Substitutions in a nanobody directed at NatE

One arginine stood out on the target, the eukaryotic N-terminal methionine N(alpha)-acetyltransferase NatE: it sat on a strand where two loops of the starting nanobody converged. All structures and binding effects described here were computed, and none was measured.

Target sequence: MTRGNTELGEVTHHNIKQLKKLNQVVFPVSYNDKFYKDVLEVGELAKLAYFNDIVVGAVCCRIDVSENQRRLYIMTLGVLAPYRRYGIGTVMLEHVLKICEQDGNFDNVYLHVQVNNDSAIKFYENFGFEIVERKQNYYKRIEPADAFVLQKTFKK

Starting nanobody: DVQLVESGGGSVQAGGSLRLSCAASGRTSSIREMAWFRQAPGKEREFVVAIQLYLDEASYADSVKGRFTISVDNAKDTVYLQMNSLKPEDTAVYYCAAGIYVYRTLNSYDYWGLGTQVTVSS

Predicted complex (target, then binder):
């Protein structure tokens, strides 16, 4: 889905520095080299969002497998503040949900948000995510430290 | 599955230092957090330190803060616990733990090592 001039592109060794710069501006925490190495291995689960050919957002996910569940974890989804009113987050989240639909083998997709992040909570709830848990002291360097776990469960 | 193997335990006099290692193998890419716990004879297992692997953010128990330092070698999938200024009350079996889901309070860690003994004599 494209809203205005929004396009999604691959994360590659050639553009990983753009992702790093974006994440440093968008998020209050700093992701390390392991994060970026893992992102390069997830294929279509990581995308840069371009608005008029400028990188303005990104989504990075991974697959979490346990004995009981196969889940998609949204590690980061963010848009530069000046560009947040153009539906770019929707384009990225719909891309992720389409991958889950086409795969058919995920039990759910989930993520953490700070408990005071009302706009993010409303955004995800509009896509059928629910608050399923509150994790105390999830964040170590920011306040509030608690996170909600938001989860969208897939029906078979 | 993930397997965790601790090493580096031993005996040391009070005031001394030890460095524990925990090597992870298997599906290590799914691990979000690594932790150390300890259990002294007759006591419950207690939290020592945890580190979030993508953020390099560590939380220490008050009893070890300033004396213990956790670090990670992501290339070797190995976590280290540098223990300085050791006290007799640090004597315990030290367990390495790994979790996919940091937030699960009822079962906070999915994988556990078998432990390594640390003995601190007066």
């Amino acid at each position: 889905m494209t809203r205005g001039n929004t396009e999604l592109g691959e994360v590659t060794h050639h553009n990983i520095k753009q992702l790093k710069k974006l994440n440093q501006v968008v998020f209050p925490v700093s992701y390390n080299d392991k994060f970026y190495k893992d992102v390069l291995e997830v294929g279509e689960l990581a995308k840069l969002a371009y608005f008029n050919d400028i990188v303005v957002g990104a989504v990075c996910c991974r697959i979490d497998v346990s004995e009981n569940q196969r889940r998609l974890y949204i590690m980061t989804l963010g848009v530069l503040a000046p560009y947040r009113r153009y539906g770019i987050g929707t384009v990225m989240l719909e891309h992720v949900l389409k991958i889950c639909e086409q795969d058919g083998n995920f039990d759910n997709v989930y993520l953490h948000v700070q408990v005071n992040n009302d706009s993010a909570i409303k955004f995800y709830e509009n896509f059928g995510f629910e608050i399923v848990e509150r994790k105390q002291n999830y964040y170590k360097r920011i306040e509030p430290a608690d996170a909600f776990v938001l989860q969208k469960t897939f029906k078979k | 599955d993930v397997q965790l193997v601790e090493s580096g335990g031993g005996s040391v006099q009070a005031g001394g230092s030890l460095r524990l290692s925990c090597a992870a193998s298997g599906r290590t890419s799914s691990i979000r957090e690594m932790a150390w716990f300890r259990q002294a004879p007759g006591k419950e297992r207690e939290f020592v330190v945890a580190i979030q692997l993508y953020l390099d953010e560590a939380s220490y128990a008050d009893s070890v803060k300033g004396r213990f330092t956790i670090s990670v070698d992501n290339a070797k999938d190995t976590v280290y616990l540098q223990m300085n200024s050791l006290k007799p009350e640090d004597t315990a079996v030290y367990y390495c733990a790994a979790g996919i889901y940091v937030y699960r309070t009822l079962n906070s860690y999915d994988y556990w090592g078998l432990g390594t003994q640390v003995t601190v004599s007066s």

Numbering runs sequentially along each chain, without an antibody numbering scheme. The arginine was target Arg62, hydrogen-bonded to the CDR1 backbone and to Tyr54 of CDR2. Each mutant was compared with the parent sequence, the best design up to that point, and all substitutions were in the nanobody.

1. The substitution p.Leu55Thr shortened a CDR2 side chain that lay against target Val29 and Tyr31. Predicted affinity rose, and the mutant became the parent sequence. Thr55 kept only the Tyr31 contact, and backbone-mediated hydrogen bonds from nanobody Gln52 and Tyr54 to target Tyr138 and Asn32 were lost. A small polar residue may suit this loop edge, but the contacts did not explain the gain.

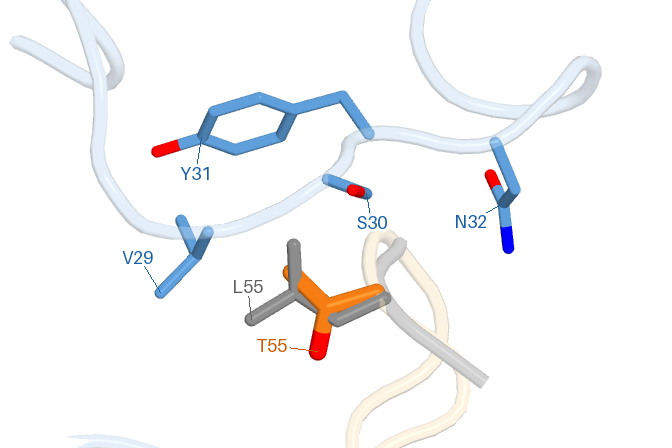
The site of p.Leu55Thr, with the old side chain in gray, the new one in orange and target Val29, Ser30, Tyr31 and Asn32 in blue. Throughout, dashed lines are the polar contacts of just the one model drawn; the description keeps to bonds found in a majority of the models.

2. Next door, p.Asp56Glu lengthened an acid that rested on target Asn32 and hydrogen-bonded to it. The mutant ranked worse. Glu56 held the bond but lost the close fit, and the link from the nanobody Ser30 backbone to target Arg62 disappeared. The extra methylene probably made the spacing less comfortable.

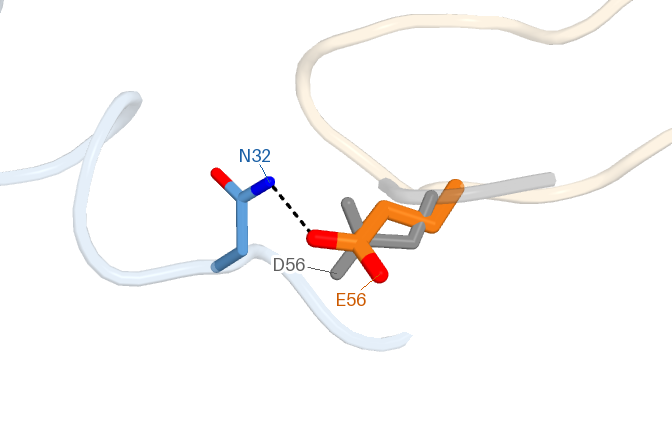
The substitution p.Asp56Glu beside target Asn32.

3. In p.Glu57Asp/p.Arg104Glu, the first substitution shortened a CDR2 acid lying along target Lys140 and Arg141, and the second reversed a CDR3 charge that had no consistent partner. Predicted affinity fell steeply. No reliable complex emerged, so there were no contacts to show which substitution was responsible.

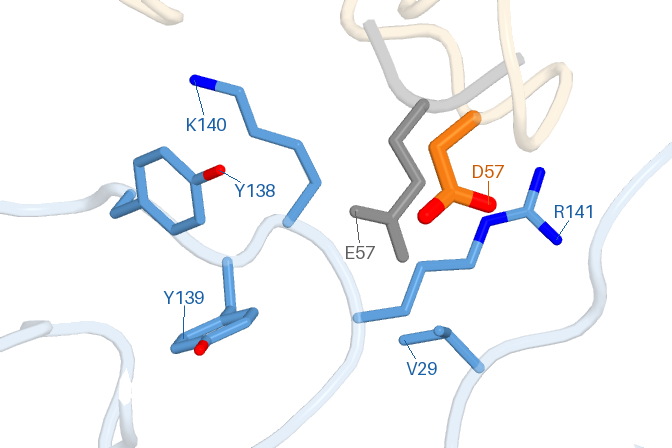
Position 57 in p.Glu57Asp, with target Val29, Tyr138, Tyr139, Lys140 and Arg141.

4. The pair p.Ser29Pro/p.Ile100Val altered a CDR1 serine whose backbone bonded to target Arg62 and a CDR3 isoleucine that grazed target Asp64 and Val65. This was predicted to be harmful. Pro29 made no lasting contact, while Val100 remained peripheral. Proline restricts the backbone and may have pulled CDR1 off the arginine, though it was not tested alone.

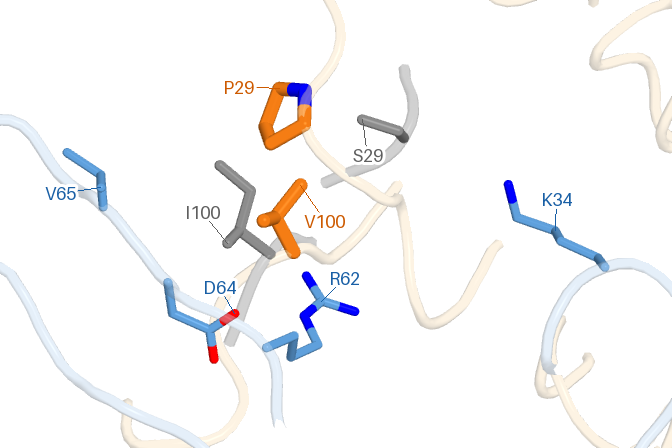
The substitutions p.Ser29Pro/p.Ile100Val, with target Lys34, Arg62, Asp64 and Val65.

5. The mutant p.Tyr54Phe/p.Val102Ala removed a hydroxyl from CDR2 and trimmed CDR3. Tyr54 had nestled among target Lys34, Phe35, Asp38 and Met75, hydrogen-bonding to Asp38 and Arg62 and pairing its backbone with Asn32; Val102 had touched target His112 and Tyr138. The mutant was expected to be a far weaker binder, and it could not be placed with confidence. Phenylalanine cannot bridge an acid and a base as the hydroxyl did, a plausible cause, although the smaller residue at 102 may have contributed.

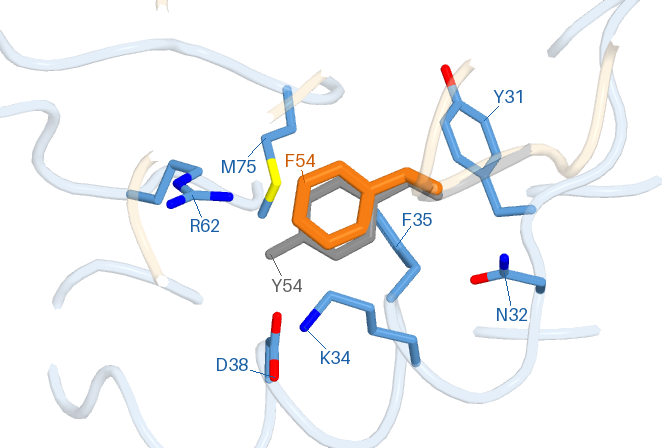
The site of p.Tyr54Phe, with target Tyr31, Asn32, Lys34, Phe35, Asp38, Arg62 and Met75.

6. With p.Val102Phe, an aromatic ring replaced the valine next to target His112 and Tyr138. Predicted affinity hardly moved, and the parent sequence was retained. Phe102 leaned on target Arg71 instead, so one contact surface seemed to have been traded for another of similar worth.

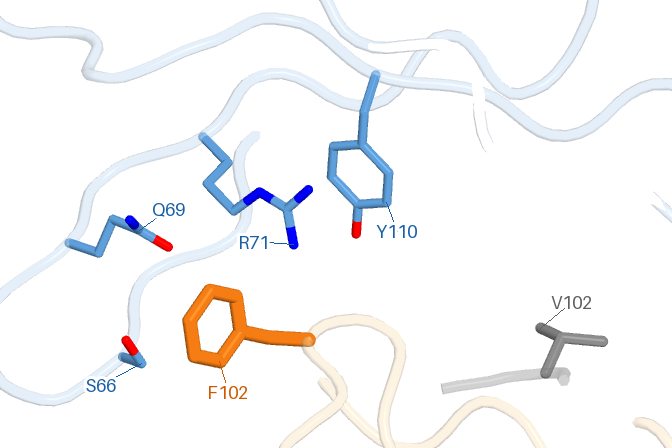
The substitution p.Val102Phe, with the old binder laid onto the new pose, near target Ser66, Gln69, Arg71 and Tyr110.

7. Both neighbours of target Asn32 were changed in p.Leu53Phe/p.Asp56Ile. Leu53 had bonded to that asparagine through its backbone and touched target Lys34, while Asp56 had supplied another hydrogen bond. The mutant ranked far worse and gave no dependable binding geometry. Isoleucine has no polar side-chain group to offer an amide, and the ring at 53 may have crowded the loop; the two effects could not be separated.

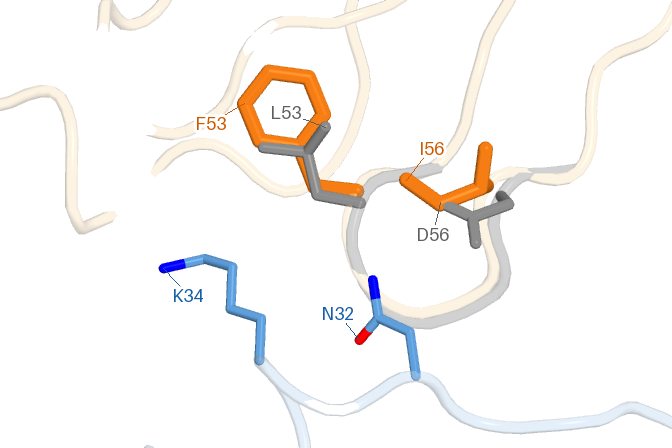
The substitutions p.Leu53Phe/p.Asp56Ile, with target Asn32 and Lys34.

8. The mutant p.Asp56Glu/p.Tyr101Ile combined the longer acid at target Asn32 with replacement of a CDR3 ring that lay against target Arg71. Predicted affinity fell. This time Glu56 kept both its bond and its fit to Asn32, whereas Ile101 only brushed target Lys135. Nanobody Leu53 lost touch with target Lys34, as it had in mutant 2. Since Glu56 had already been unfavourable alone, the cost of the isoleucine remained uncertain.

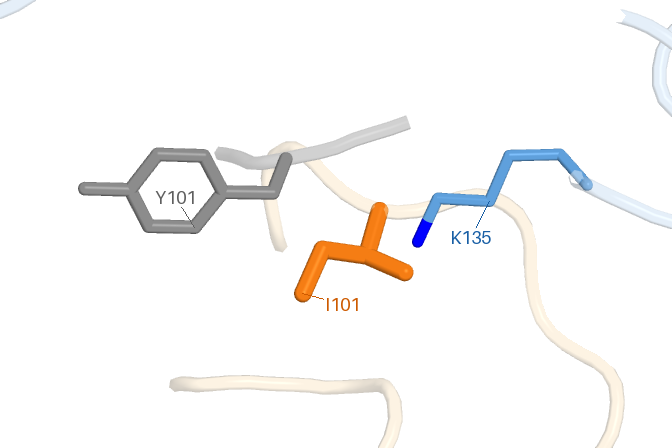
The substitution p.Tyr101Ile near target Lys135, with the old binder laid onto the new pose.

9. In CDR1, p.Arg27Glu reversed the charge of a residue that just reached target Val65. The change was predicted to be harmless but no improvement, and it was not kept. Glu27 found no steady partner, which suggested that charge mattered little at this rim position.

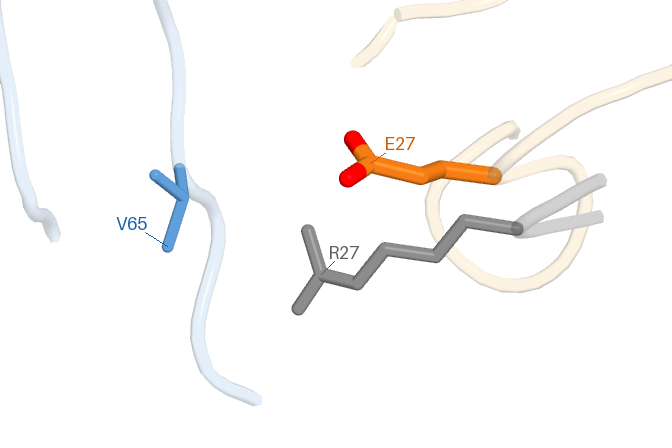
The substitution p.Arg27Glu beside target Val65.

10. Two hydroxyls were removed in p.Tyr54Phe/p.Tyr101Phe, one bridging target Asp38 and Arg62, the other on the ring beside target Arg71. Predicted affinity dropped sharply, and again no trustworthy complex was obtained. Phe54 had now accompanied the same collapse with two different partners. That pointed to its missing hydrogen bonds as the likely cause, without strictly isolating them.

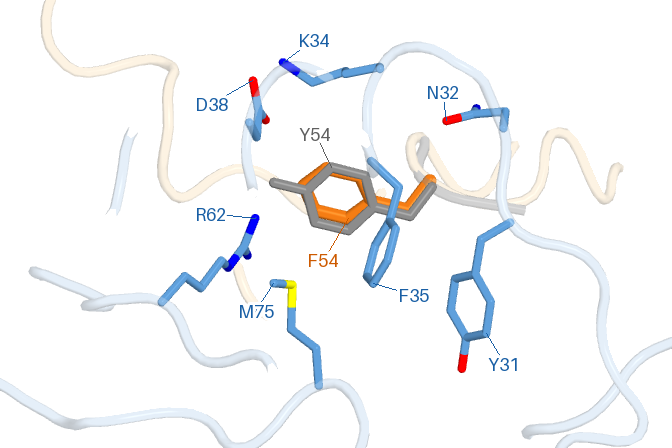
Position 54 in p.Tyr54Phe, among target Tyr31, Asn32, Lys34, Phe35, Asp38, Arg62 and Met75.

11. The pair p.Ser30Thr/p.Glu57Gly added a methyl group where the CDR1 backbone bonded to target Arg62 and deleted the side chain lying along target Lys140 and Arg141. The mutant ranked about level with the parent sequence, which stayed in place. Thr30 preserved the backbone bond, Gly57 scarcely reached the two basic residues, and nanobody Gln52 regained its bond to the target Tyr138 backbone. The acid at 57 thus appeared dispensable, unless other changes had compensated.

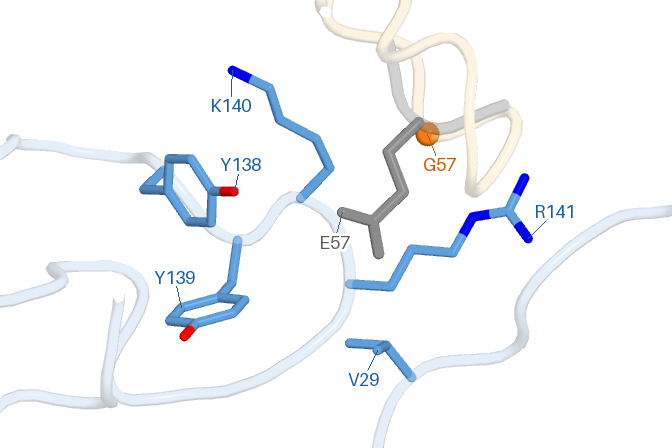
The site of p.Glu57Gly, with target Val29, Tyr138, Tyr139, Lys140 and Arg141.

12. The mutant p.Arg32His/p.Ser108Lys changed one residue each in CDR1 and CDR3. Arg32 had formed a salt bridge with target Asp64 and lain against target Tyr73 and Arg62, close to the latter's positive charge; Ser108 had no regular contact. The mutant was expected to be a stronger binder and became the parent sequence. His32 stayed against both residues and hydrogen-bonded to Arg62 and Asp64, while Lys108 merely skimmed target Lys135. Relief of the repulsion between arginines by a largely neutral ring was the likeliest explanation, though neither substitution was tried alone.

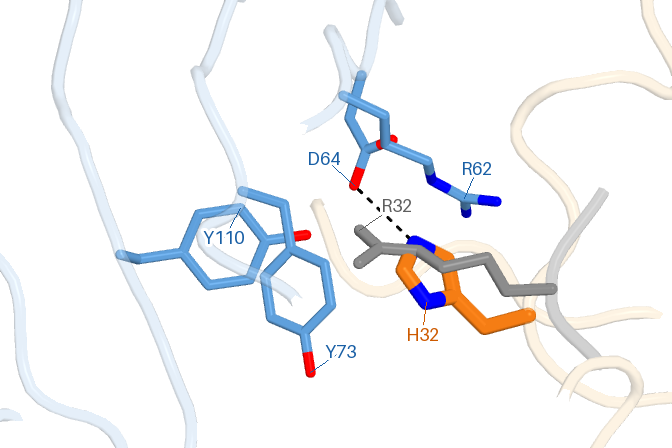
The substitution p.Arg32His, with target Arg62, Asp64, Tyr73 and Tyr110.

13. The single substitution p.Tyr101Met put a flexible chain in place of the CDR3 ring, which now rested on target Tyr110. It was predicted to be harmful. Met101 settled against target Arg71 instead. The lost contact between aromatic residues may have mattered, although tyrosine's own partners varied from model to model.

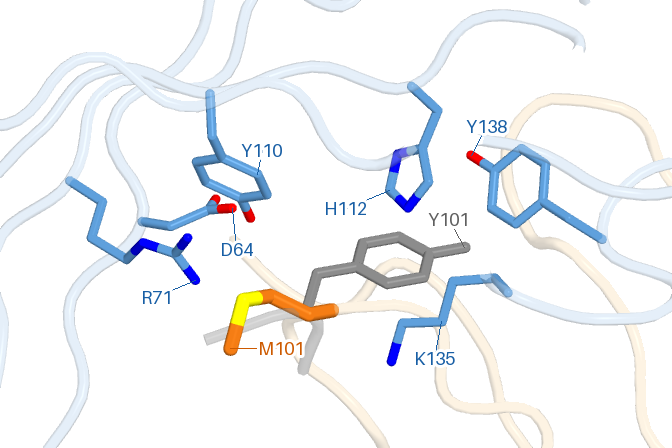
The substitution p.Tyr101Met, with target Asp64, Arg71, Tyr110, His112, Lys135 and Tyr138.

14. Two leucines were introduced by p.Ile31Leu/p.Ser59Leu. Ile31 in CDR1 had made only glancing contact with target Arg62, and Ser59 in CDR2 had touched target Lys140. Predicted affinity rose, and both were carried forward. The Leu31 backbone bonded to Arg62, and Leu59 covered target Asn137 as well as Lys140. Nanobody His32 gave up its bond to target Asp64 but gained contact with target Tyr110. A better seated CDR1, more nonpolar surface against the lysine's aliphatic stem, or both could account for the gain.

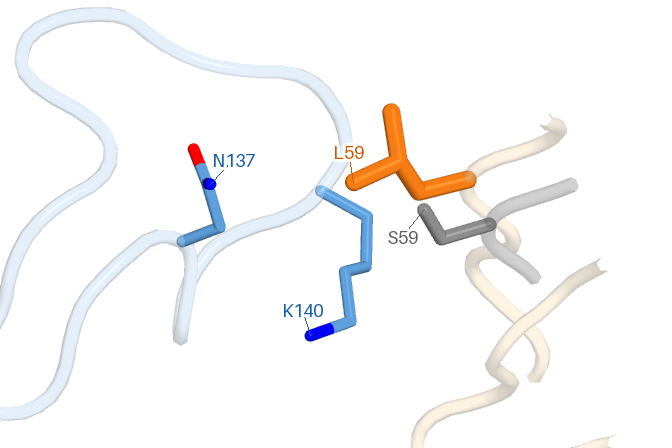
The substitution p.Ser59Leu beside target Asn137 and Lys140.

15. In p.Ser30Tyr/p.Tyr103Phe, CDR1 gained a ring and CDR3 lost a hydroxyl. Ser30 had fitted against target Asp64, bonding to the Val65 backbone and, through its own backbone, to Arg62; Tyr103 had only approached target Glu133. The mutant ranked far worse. Tyr30 made just faint contact with target Arg62 and Ile63, and the backbone bonds to Arg62 from nanobody positions 29, 30 and 31 all vanished. Phe103 lay against target Lys135. Since threonine had been tolerated at 30 in mutant 11, the bulk of tyrosine was the likelier culprit.

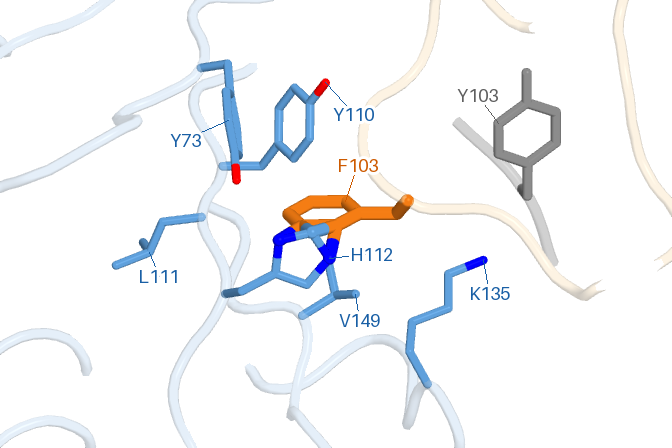
The substitution p.Tyr103Phe, with the old binder laid onto the new pose, amid target Tyr73, Tyr110, Leu111, His112, Lys135 and Val149.

16. The mutant p.Glu57Asp/p.Ile100Val shortened two side chains. Glu57 had lain against target Val29, Lys140 and Arg141, and Ile100 had grazed target Tyr110. The pair was predicted to be helpful and entered the parent sequence. Asp57 formed a salt bridge with Arg141, Val100 stayed marginal, and nanobody Tyr101 shifted from target Tyr110 and Val149 toward Tyr138. The salt bridge was a plausible source of the gain. Both substitutions had appeared in poorer mutants, so those losses probably came from their partners, Glu104 and Pro29, or from the earlier sequence context.

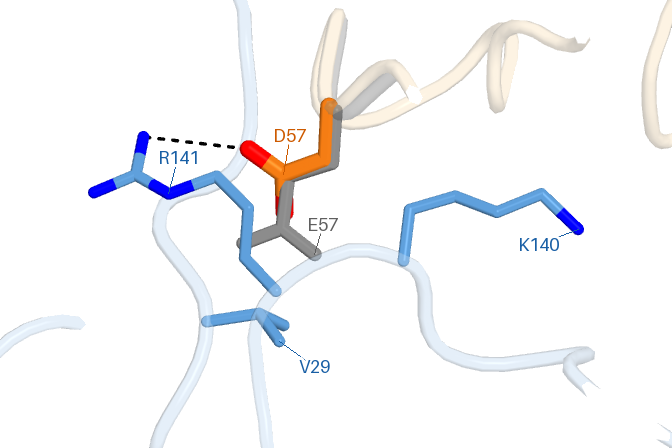
The substitution p.Glu57Asp, with target Val29, Lys140 and Arg141.

17. Within CDR3, p.Tyr101Trp/p.Tyr103Leu replaced one ring touching target Lys135 and Tyr138 and another touching target Val132. Predicted affinity fell. Trp101 lay against target Arg62, Asp64, Tyr73 and Tyr110 and made backbone hydrogen bonds to Arg71 and Tyr110, while Leu103 hovered near target Ser66 and Arg71. Meanwhile nanobody Ser30 and His32 lost contact with target Asp64 and Tyr73, respectively. The indole seemed to compete for surface that CDR1 already used, though the leucine may have shared the blame.

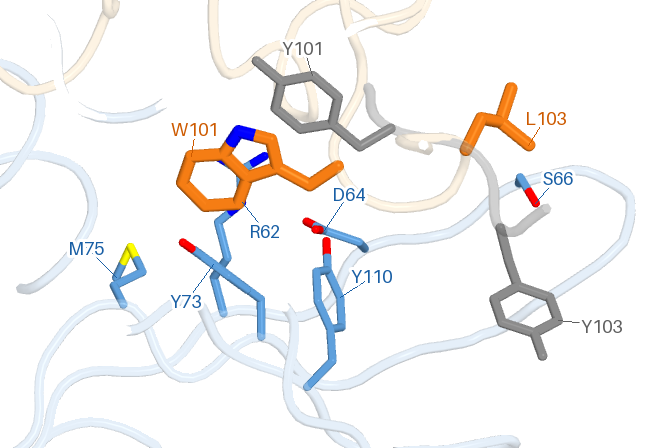
The substitutions p.Tyr101Trp/p.Tyr103Leu, with the old binder laid onto the new pose, and target Arg62, Asp64, Ser66, Tyr73, Met75 and Tyr110.

18. The pair p.Leu53Glu/p.Asp56Thr moved a negative charge along CDR2, altering two residues that hydrogen-bonded to target Asn32, Leu53 through its backbone. The mutant was expected to be a much weaker binder. Glu53 kept that bond and formed salt bridges with target Lys34 and Arg62, but it also sat near the like charge of target Asp38. Thr56 lost its bond to Asn32, and the nanobody Ser29 backbone let go of Arg62. The new salt bridges apparently could not offset these costs.

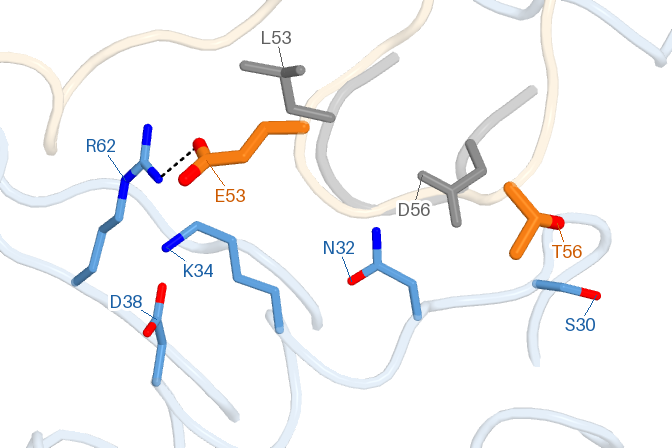
The substitutions p.Leu53Glu/p.Asp56Thr, with target Ser30, Asn32, Lys34, Asp38 and Arg62.

The best design overall was mutant 16, carrying p.Ile31Leu/p.Arg32His/p.Leu55Thr/p.Glu57Asp/p.Ser59Leu/p.Ile100Val/p.Ser108Lys. It ranked far better than the starting nanobody, and its interface was predicted with confidence.

Final sequence: DVQLVESGGGSVQAGGSLRLSCAASGRTSSLHEMAWFRQAPGKEREFVVAIQLYTDDALYADSVKGRFTISVDNAKDTVYLQMNSLKPEDTAVYYCAAGVYVYRTLNKYDYWGLGTQVTVSS

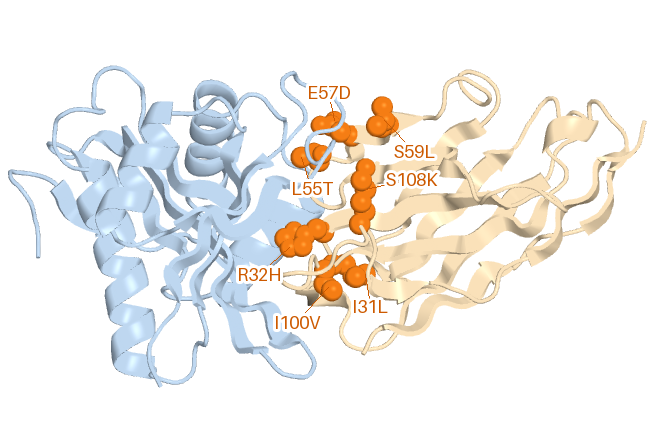
The whole final complex, with the target in pale blue, the binder in pale orange and the side chains that differ from the start as orange spheres.

Taken together, the predictions favoured a binder built around target Arg62. On one side they called for Tyr54, its ring against the target helix at Lys34, Phe35 and Asp38 and its hydroxyl bridging Asp38 and Arg62. On the other they favoured a CDR1 backbone free to bond to the arginine from positions 29 to 31, with a small residue at 30 and histidine rather than arginine at 32. Target Asn32 was best served by Asp56 and the backbone of Leu53 and Tyr54, with threonine at 55. The basic target loop at Lys140 and Arg141 suited a short acid at 57 and leucine at 59, although both arrived with other substitutions. In CDR3, no replacement of Tyr101 ranked as well as the tyrosine, while position 102 accepted valine or phenylalanine.

The predictions argued against lengthening Asp56 and against methionine at 101. From paired substitutions, and so less certainly, they also disfavoured losing the Tyr54 hydroxyl, proline at 29, bulk at 30, a ring or an acid at 53, isoleucine or threonine at 56, and glutamate at 104. New contacts did not pay when they came at the expense of the CDR1 and CDR2 contacts around target Arg62 and Asn32.